Designing a minibinder against a longin domain protein

The target is a longin domain-containing protein from rosid plants, possibly just one domain of it. Its site is a beta strand flanked by loops and helices.

Target sequence: MAILYALVARGSVVLAEFSSTVTNASAIARQILDKIPGNDDINVSYSQDRYIFHVKRTDGLTVLCMADETAGRRIPFAFLEDIHQRFVRTFGRAVITAQAYAMNDEFSRVLSQQMEYYTNDPMQDK

Starting binder, 72 residues: SFFRIEVFVKKRKEPKELKKVKKFFKKEEKEALAANKDSKNYRVTLEIYDDDDDDDDDRVGIRQSIEFFDDN

The two are predicted to dock like this:
Amino acid sequence: MAILYALVARGSVVLAEFSSTVTNASAIARQILDKIPGNDDINVSYSQDRYIFHVKRTDGLTVLCMADETAGRRIPFAFLEDIHQRFVRTFGRAVITAQAYAMNDEFSRVLSQQMEYYTNDPMQDK
Amino acid sequence: SFFRIEVFVKKRKEPKELKKVKKFFKKEEKEALAANKDSKNYRVTLEIYDDDDDDDDDRVGIRQSIEFFDDN
């Protein structure tokens, strides 16, 4: 499985997350959220061991995933863009003031579904 | 130990963004050195490269690698 963990956050406030494996990925992800500078849009990848954490911040909303190093960058960042669009479409302005895990019950299923979809590599068909 | 951080910016914004990225990388280097005080040797590498994985816009990858080694 190429994508093993994902979250959506506003700054360091995690709004939803999902893990397909039993790891400390959430702890590492939270450390990364605290390290990313400023509030500007940014794409960052952190490589640690055999996993890479991919981070995309757009318009104050951060999406992050952990993927196997063999997944490359194209599919993880396509996943992150898709998640960002779905999250904003679903929750709109509620994101600005939401408390930690406010969207988790509703959105963790979406994370799980899209993680599985992108792990099967629909973009490799080209 | 081996750490790698890659920041991806649009080519047209590279000069402005490079300053921000270098400041970020310096902070990350400082934290990595503090966490690896027992290592006698380390190497820091900075690379700038084209990111061919992006379909829509050309991006530049800015990569910092930090390698710690003990006996060699």
């Amino acid at each position: 499985m190429a994508i093993l963990y994902a979250l959506v956050a506003r700054g360091s406030v995690v709004l939803a997350e999902f893990s397909s494996t039993v790891t400390n990925a959430s702890a590492i992800a939270r450390q990364i959220l605290d390290k990313i500078p400023g509030n500007d849009d940014i794409n960052v990848s952190y490589s640690q061991d055999r996993y890479i954490f991919h981070v995309k911040r757009t318009d104050g909303l951060t999406v992050l995933c952990m993927a196997d190093e063999t997944a490359g960058r194209r599919i993880p960042f396509a996943f992150l863009e898709d998640i960002h669009q779905r999250f904003v479409r679903t929750f709109g302005r509620a994101v600005i003031t939401a408390q930690a895990y406010a969207m988790n019950d509703e959105f963790s299923r979406v994370l799980s579904q899209q993680m599985e979809y992108y792990t099967n590599d629909p973009m490799q068909d080209k | 130990s081996f750490f790698r951080i890659e920041v991806f910016v649009k080519k047209r914004k590279e000069p402005k963004e490079l300053k921000k990225v270098k400041k970020f990388f310096k902070k990350e280097e400082k934290e990595a050195l503090a966490a690896n005080k027992d290592s006698k040797n380390y190497r820091v590498t900075l690379e700038i490269y084209d990111d061919d994985d992006d379909d829509d816009d050309d991006r530049v990858g800015i990569r910092q690698s930090i390698e710690f080694f003990d006996d060699n």

All structures and outcomes here are computed predictions, with nothing measured in the laboratory.

Initially, binder Arg4, Glu6 and Phe8 pair backbone to backbone with target strand residues Ser47, Ser45 and Asn43. The binder's helix lies against target Lys35 and Pro37, and its acidic loop reaches target Arg73. Each candidate is made from, and compared with, the best so far, called the working design.

The first candidate, F24W with D57G and R59H, is predicted to stabilize the complex. On the binder's helix, Phe24 rests only on target Pro37, whereas Trp24 also covers Ile36, Ile42, Val44 and Tyr46, hydrogen bonding to the last. The larger ring plausibly suits this hydrophobic patch, and neither Gly57 nor His59 holds a target contact, but their effects are not separated. All three substitutions carry forward.

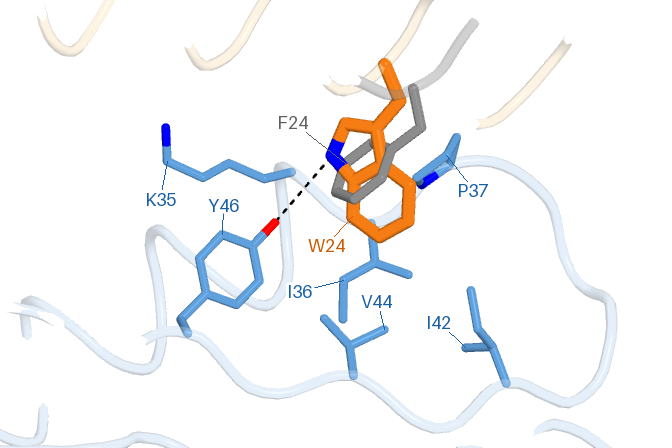
F24W, with the old side chain gray, the new one orange, and target residues including Pro37 and Tyr46 blue. These views use one predicted model apiece and draw its polar contacts as dashes; some don't hold up in repeat predictions, and the text doesn't count them.

D53Y is predicted to stabilize the complex and joins the working design. This binder loop position trades a salt bridge with target Arg73 for packing against Arg73 and Arg74, perhaps because aromatic rings lie well along arginine side chains.

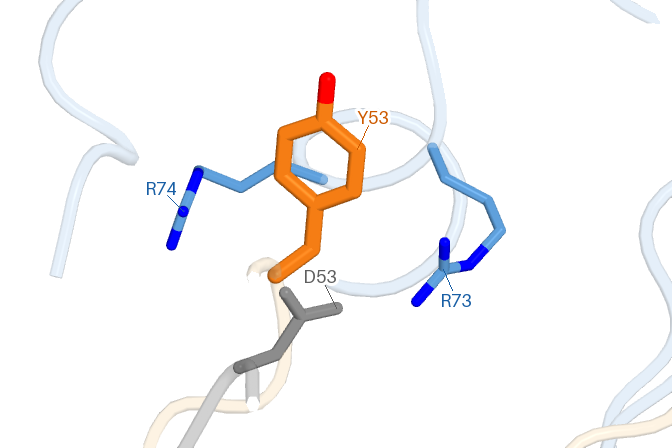
D53Y beside target Arg73 and Arg74.

Together, E28K, Y53H and D55E are predicted to destabilize the complex greatly, and the binder cannot be placed reliably. Binder Glu28 had bonded to target Lys35 and Tyr46, so lysine there may be repelled, though the loop changes near target Arg74 could also contribute.

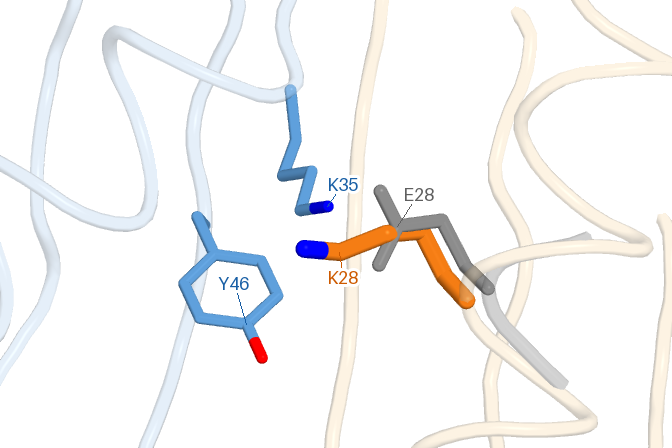
E28K beside target Lys35 and Tyr46.

E17K is predicted to destabilize the complex sharply. This binder helix position, previously without a lasting contact, gains a hydrogen bond to the backbone of target Asp41. Elsewhere, binder Phe2 loses its bonds to target Asp49, and Trp24 leaves target Ile42, which may outweigh the gain.

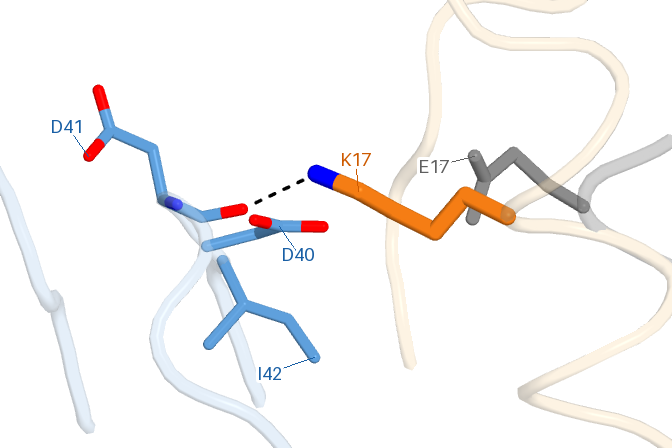
E17K near target Asp40, Asp41 and Ile42.

Combining F2Y, I5S and D51T is predicted to destabilize the complex severely. Binder Ser5 still meets target Tyr46, but Tyr2 lets go of target Asp49, and Thr51 cannot keep the salt bridge to target Arg73. The bridges to target Lys35 also vanish, so no single cause stands out.

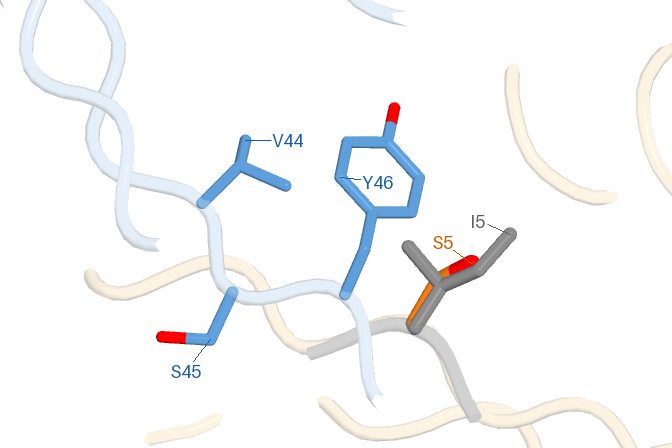
I5S with target Val44, Ser45 and Tyr46.

On its own, W24M is predicted to destabilize the complex. Methionine retains target Pro37 and Ile42 but gives up Ile36, Val44, Tyr46 and a hydrogen bond to the Lys35 backbone. A slim, flexible chain apparently cannot replace the broad ring.

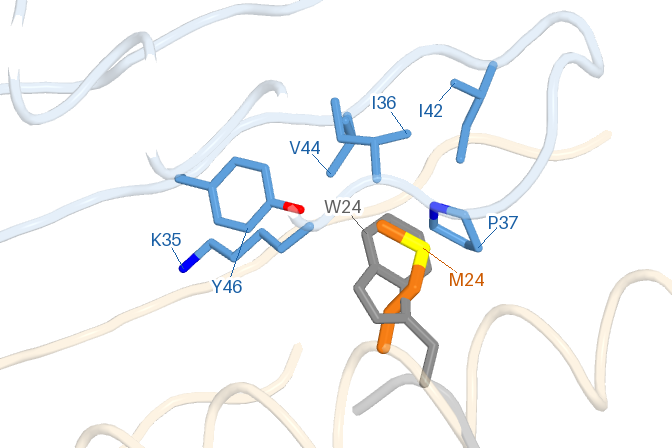
W24M among target Ile36, Pro37, Ile42, Val44 and Tyr46.

The candidate with F3Y, R4Q and E6L is predicted to destabilize the complex greatly, leaving no dependable binding arrangement. Binder Arg4 and Glu6 had paired with target Ser47 and Ser45 through backbone atoms, which the replacements also have, so those bonds alone do not explain the loss.

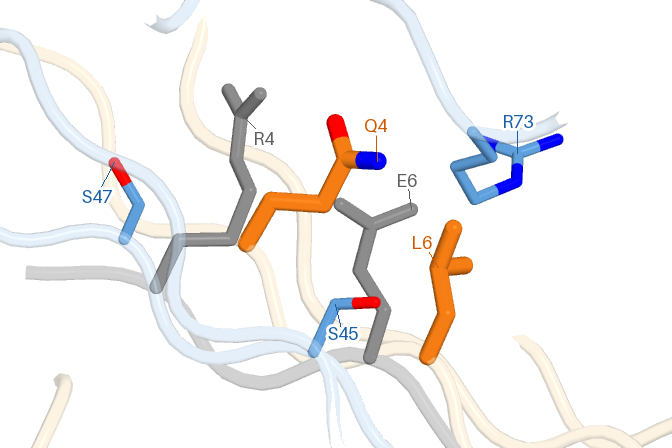
E6L and R4Q near target Ser45, Ser47 and Arg73.

E14L, A35K and Q64N are jointly predicted to stabilize the complex, and all enter the working design. None of these helix and strand positions touches the target steadily, before or after. Binder Phe8 gains target Phe77 and Lys20 bridges to target Asp40, but other packing is lost, leaving the reason unclear.

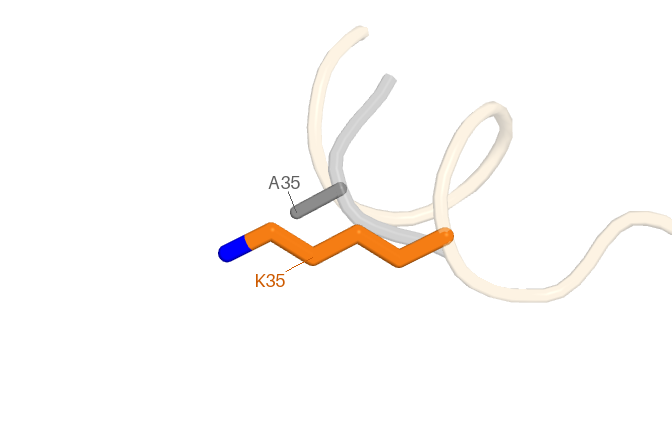
A35K on the binder, with no target residue close enough to draw.

R4M with W24F and Y53D is predicted to destabilize the complex strongly. Binder Met4 preserves the backbone bond to target Ser47, but Phe24 misses target Ile36 and Val44, and Asp53 bridges to target Arg73 while leaving Arg74. Reduced aromatic coverage is a likely cause, alongside lost bonds from binder Phe2 to target Asp49.

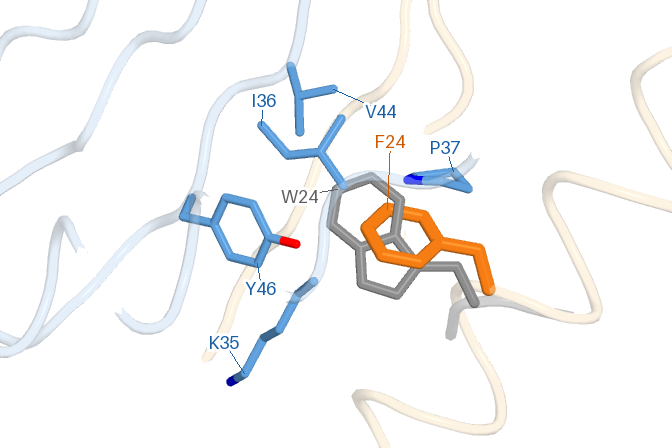
W24F among target Lys35, Ile36, Pro37, Val44 and Tyr46.

Made in the updated working design, E17K is predicted to destabilize the complex. Lysine turns a like-charge approach to target Asp40 into a salt bridge and bonds to the Asp41 backbone. These attractive contacts do not explain the result, although binder Val7 and Glu28 lose some packing elsewhere.

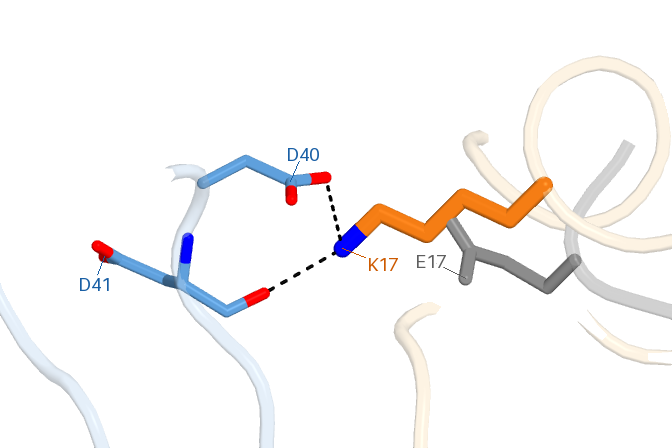
E17K beside target Asp40 and Asp41.

K35A, L46F and I66V are predicted to leave stability about unchanged, and are not kept. None of these binder positions engages the target with either side chain, and the result suggests that binder Lys35 is dispensable.

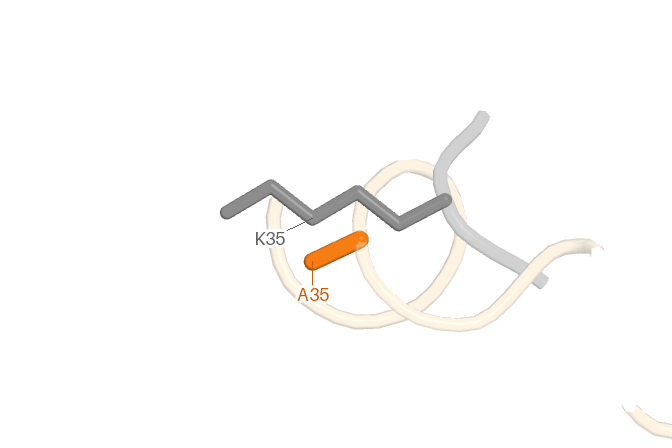
K35A on the binder, with no target residue within drawing range.

S1P, F2E and F3M are predicted to destabilize the complex substantially. Binder Phe2 had made backbone hydrogen bonds with target Gln48 and Asp49, and Phe3 had leaned on target Tyr46. Their replacements only graze the target, suggesting that this end of the pairing frays.

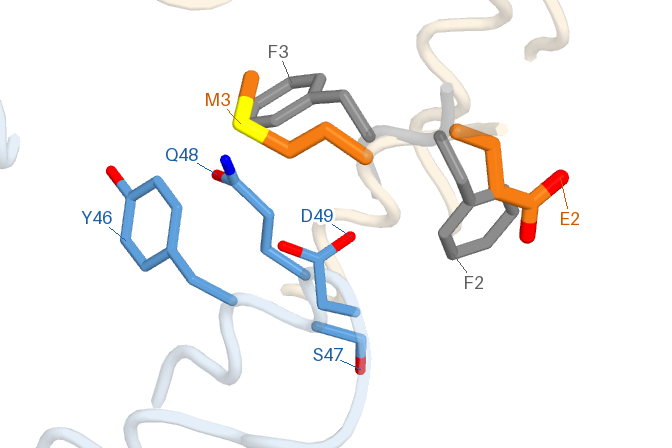
F2E and F3M along target Tyr46 to Asp49.

A combination of R4E, E6L and D51L is predicted to destabilize the complex severely, with no trustworthy placement of the binder. It alters the strand facing target Ser45 and Ser47 and removes the charge that bridged to target Arg73. Either could matter.

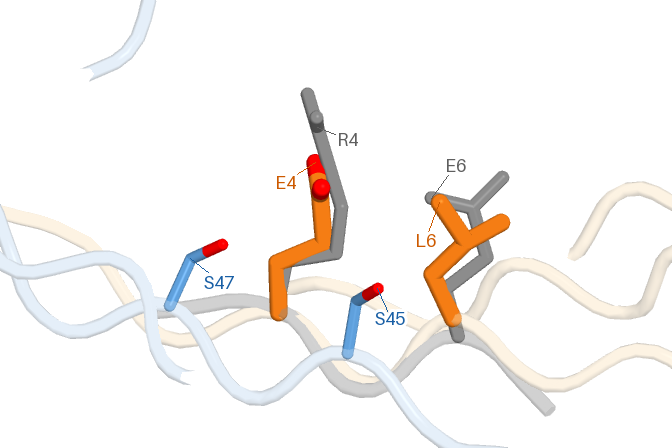
R4E and E6L, overlaid on the earlier design's pose, near target Ser45 and Ser47.

E6I, W24L and D51W are predicted to destabilize the complex greatly, and the binder's position becomes uncertain. The pairing strand, the ring over target Pro37 and the bridge to target Arg73 all change at once, so blame cannot be apportioned.

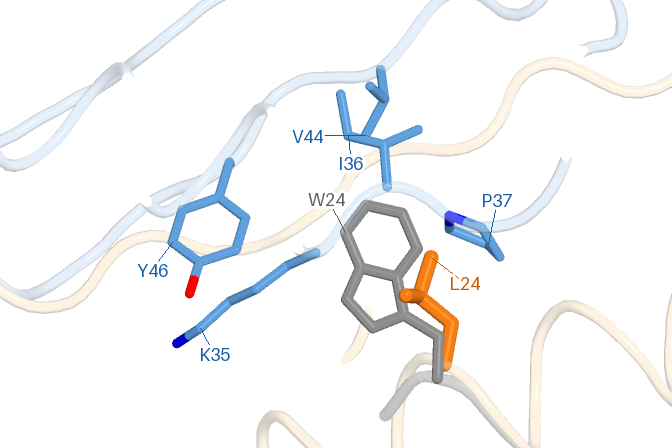
W24L, overlaid on the earlier design's pose, near target Pro37, Val44 and Tyr46.

Introducing R4H, F8I and K20L is predicted to destabilize the complex strongly, again without a reliable arrangement. Binder Phe8 had lain against target Asn43, Arg73 and Phe77, a span isoleucine may not cover, and Leu20 cannot form lysine's bridge to target Asp40.

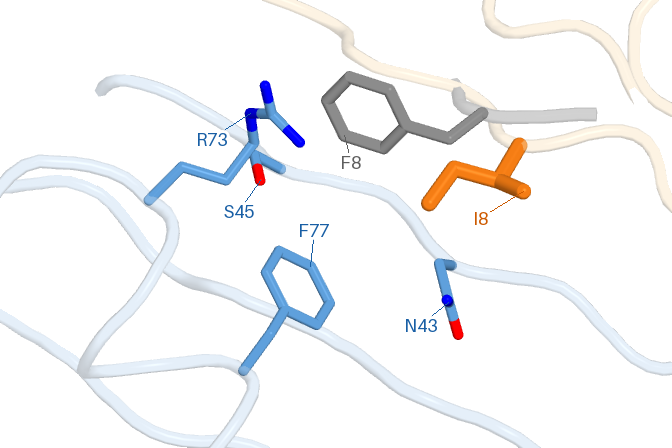
F8I with target Asn43, Arg73 and Phe77.

F3L, W24F and Y53D are predicted to destabilize the complex sharply. Binder Leu3 still meets target Tyr46, and Asp53 contacts target Arg73 and Arg74, but Phe24 keeps only target Lys35 and Pro37. Binder Phe8 also detaches from target Asn43 and Phe77, suggesting wider loosening.

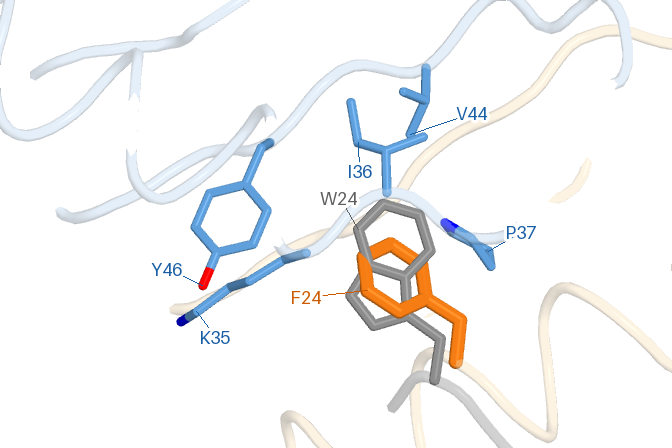
W24F near target Lys35, Pro37 and Tyr46.

With L46F as their companion, W24F and Y53D are predicted to destabilize the complex greatly. Binder Phe46 stays off the interface, Phe24 holds only target Pro37, and Asp53 bridges to target Arg73 and Arg74. Added salt bridges seemingly cannot make up for lost aromatic packing.

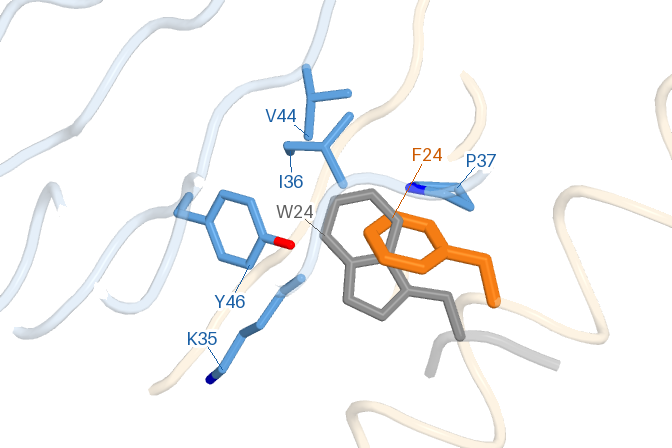
W24F beside target Ile36, Pro37 and Val44.

R4Y, E6Q and E17V are predicted to destabilize the complex. Binder Tyr4 and Gln6 keep their backbone pairing, Tyr4 adds packing with target Ser45, Ser47 and Ile52, and Val17 removes a like charge near target Asp40. The cost may lie elsewhere, as binder Phe2 releases target Asp49 and Phe8 leaves target Phe77.

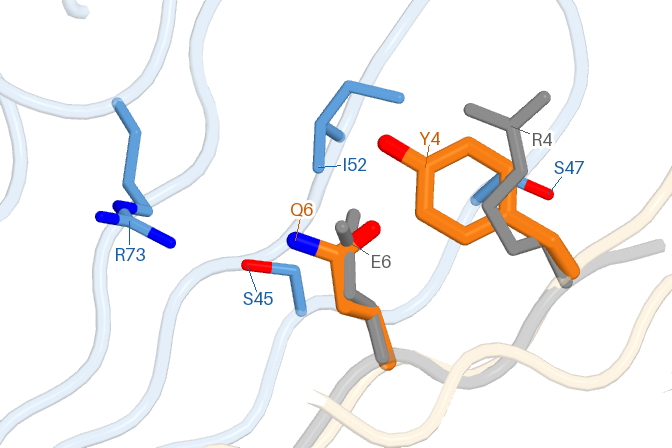
R4Y and E6Q with target Ser45, Ser47, Ile52 and Arg73.

The best design overall carries E14L, F24W, A35K, D53Y, D57G, R59H and Q64N. Its complex is predicted to be far more stable than the starting one, with a confidently modelled interface.

Final sequence: SFFRIEVFVKKRKLPKELKKVKKWFKKEEKEALAKNKDSKNYRVTLEIYDDDYDDDGDHVGIRNSIEFFDDN

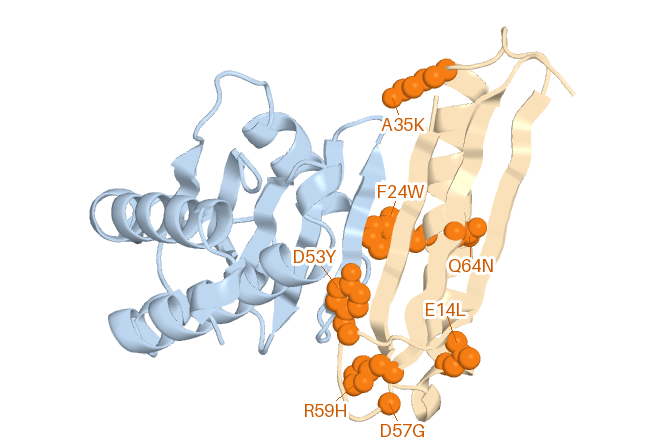
The final complex, with the target pale blue, the binder pale orange and side chains changed from the start as orange spheres.

The predictions favor a binder strand whose positions 2, 4, 6 and 8 pair with the target backbone from Asp49 to Asn43, with binder Phe3, Val7 and Phe8 supplying hydrophobic packing. They favor tryptophan at binder position 24, over the target patch around Pro37 and Tyr46, and tyrosine at 53, against target Arg73 and Arg74. These two preferences have the clearest support, from single substitutions. Complementary charges complete the interface: binder Glu28 and Glu31 with target Lys35, Lys20 with target Asp40, and Asp51 with target Arg73, though none is tested alone.

The predictions disfavor smaller side chains at binder position 24, aspartate at 53 and lysine at 17, even when the latter two form salt bridges. On the weaker evidence of combined substitutions, they also argue against replacing several pairing-strand residues at once or removing the complementary charges.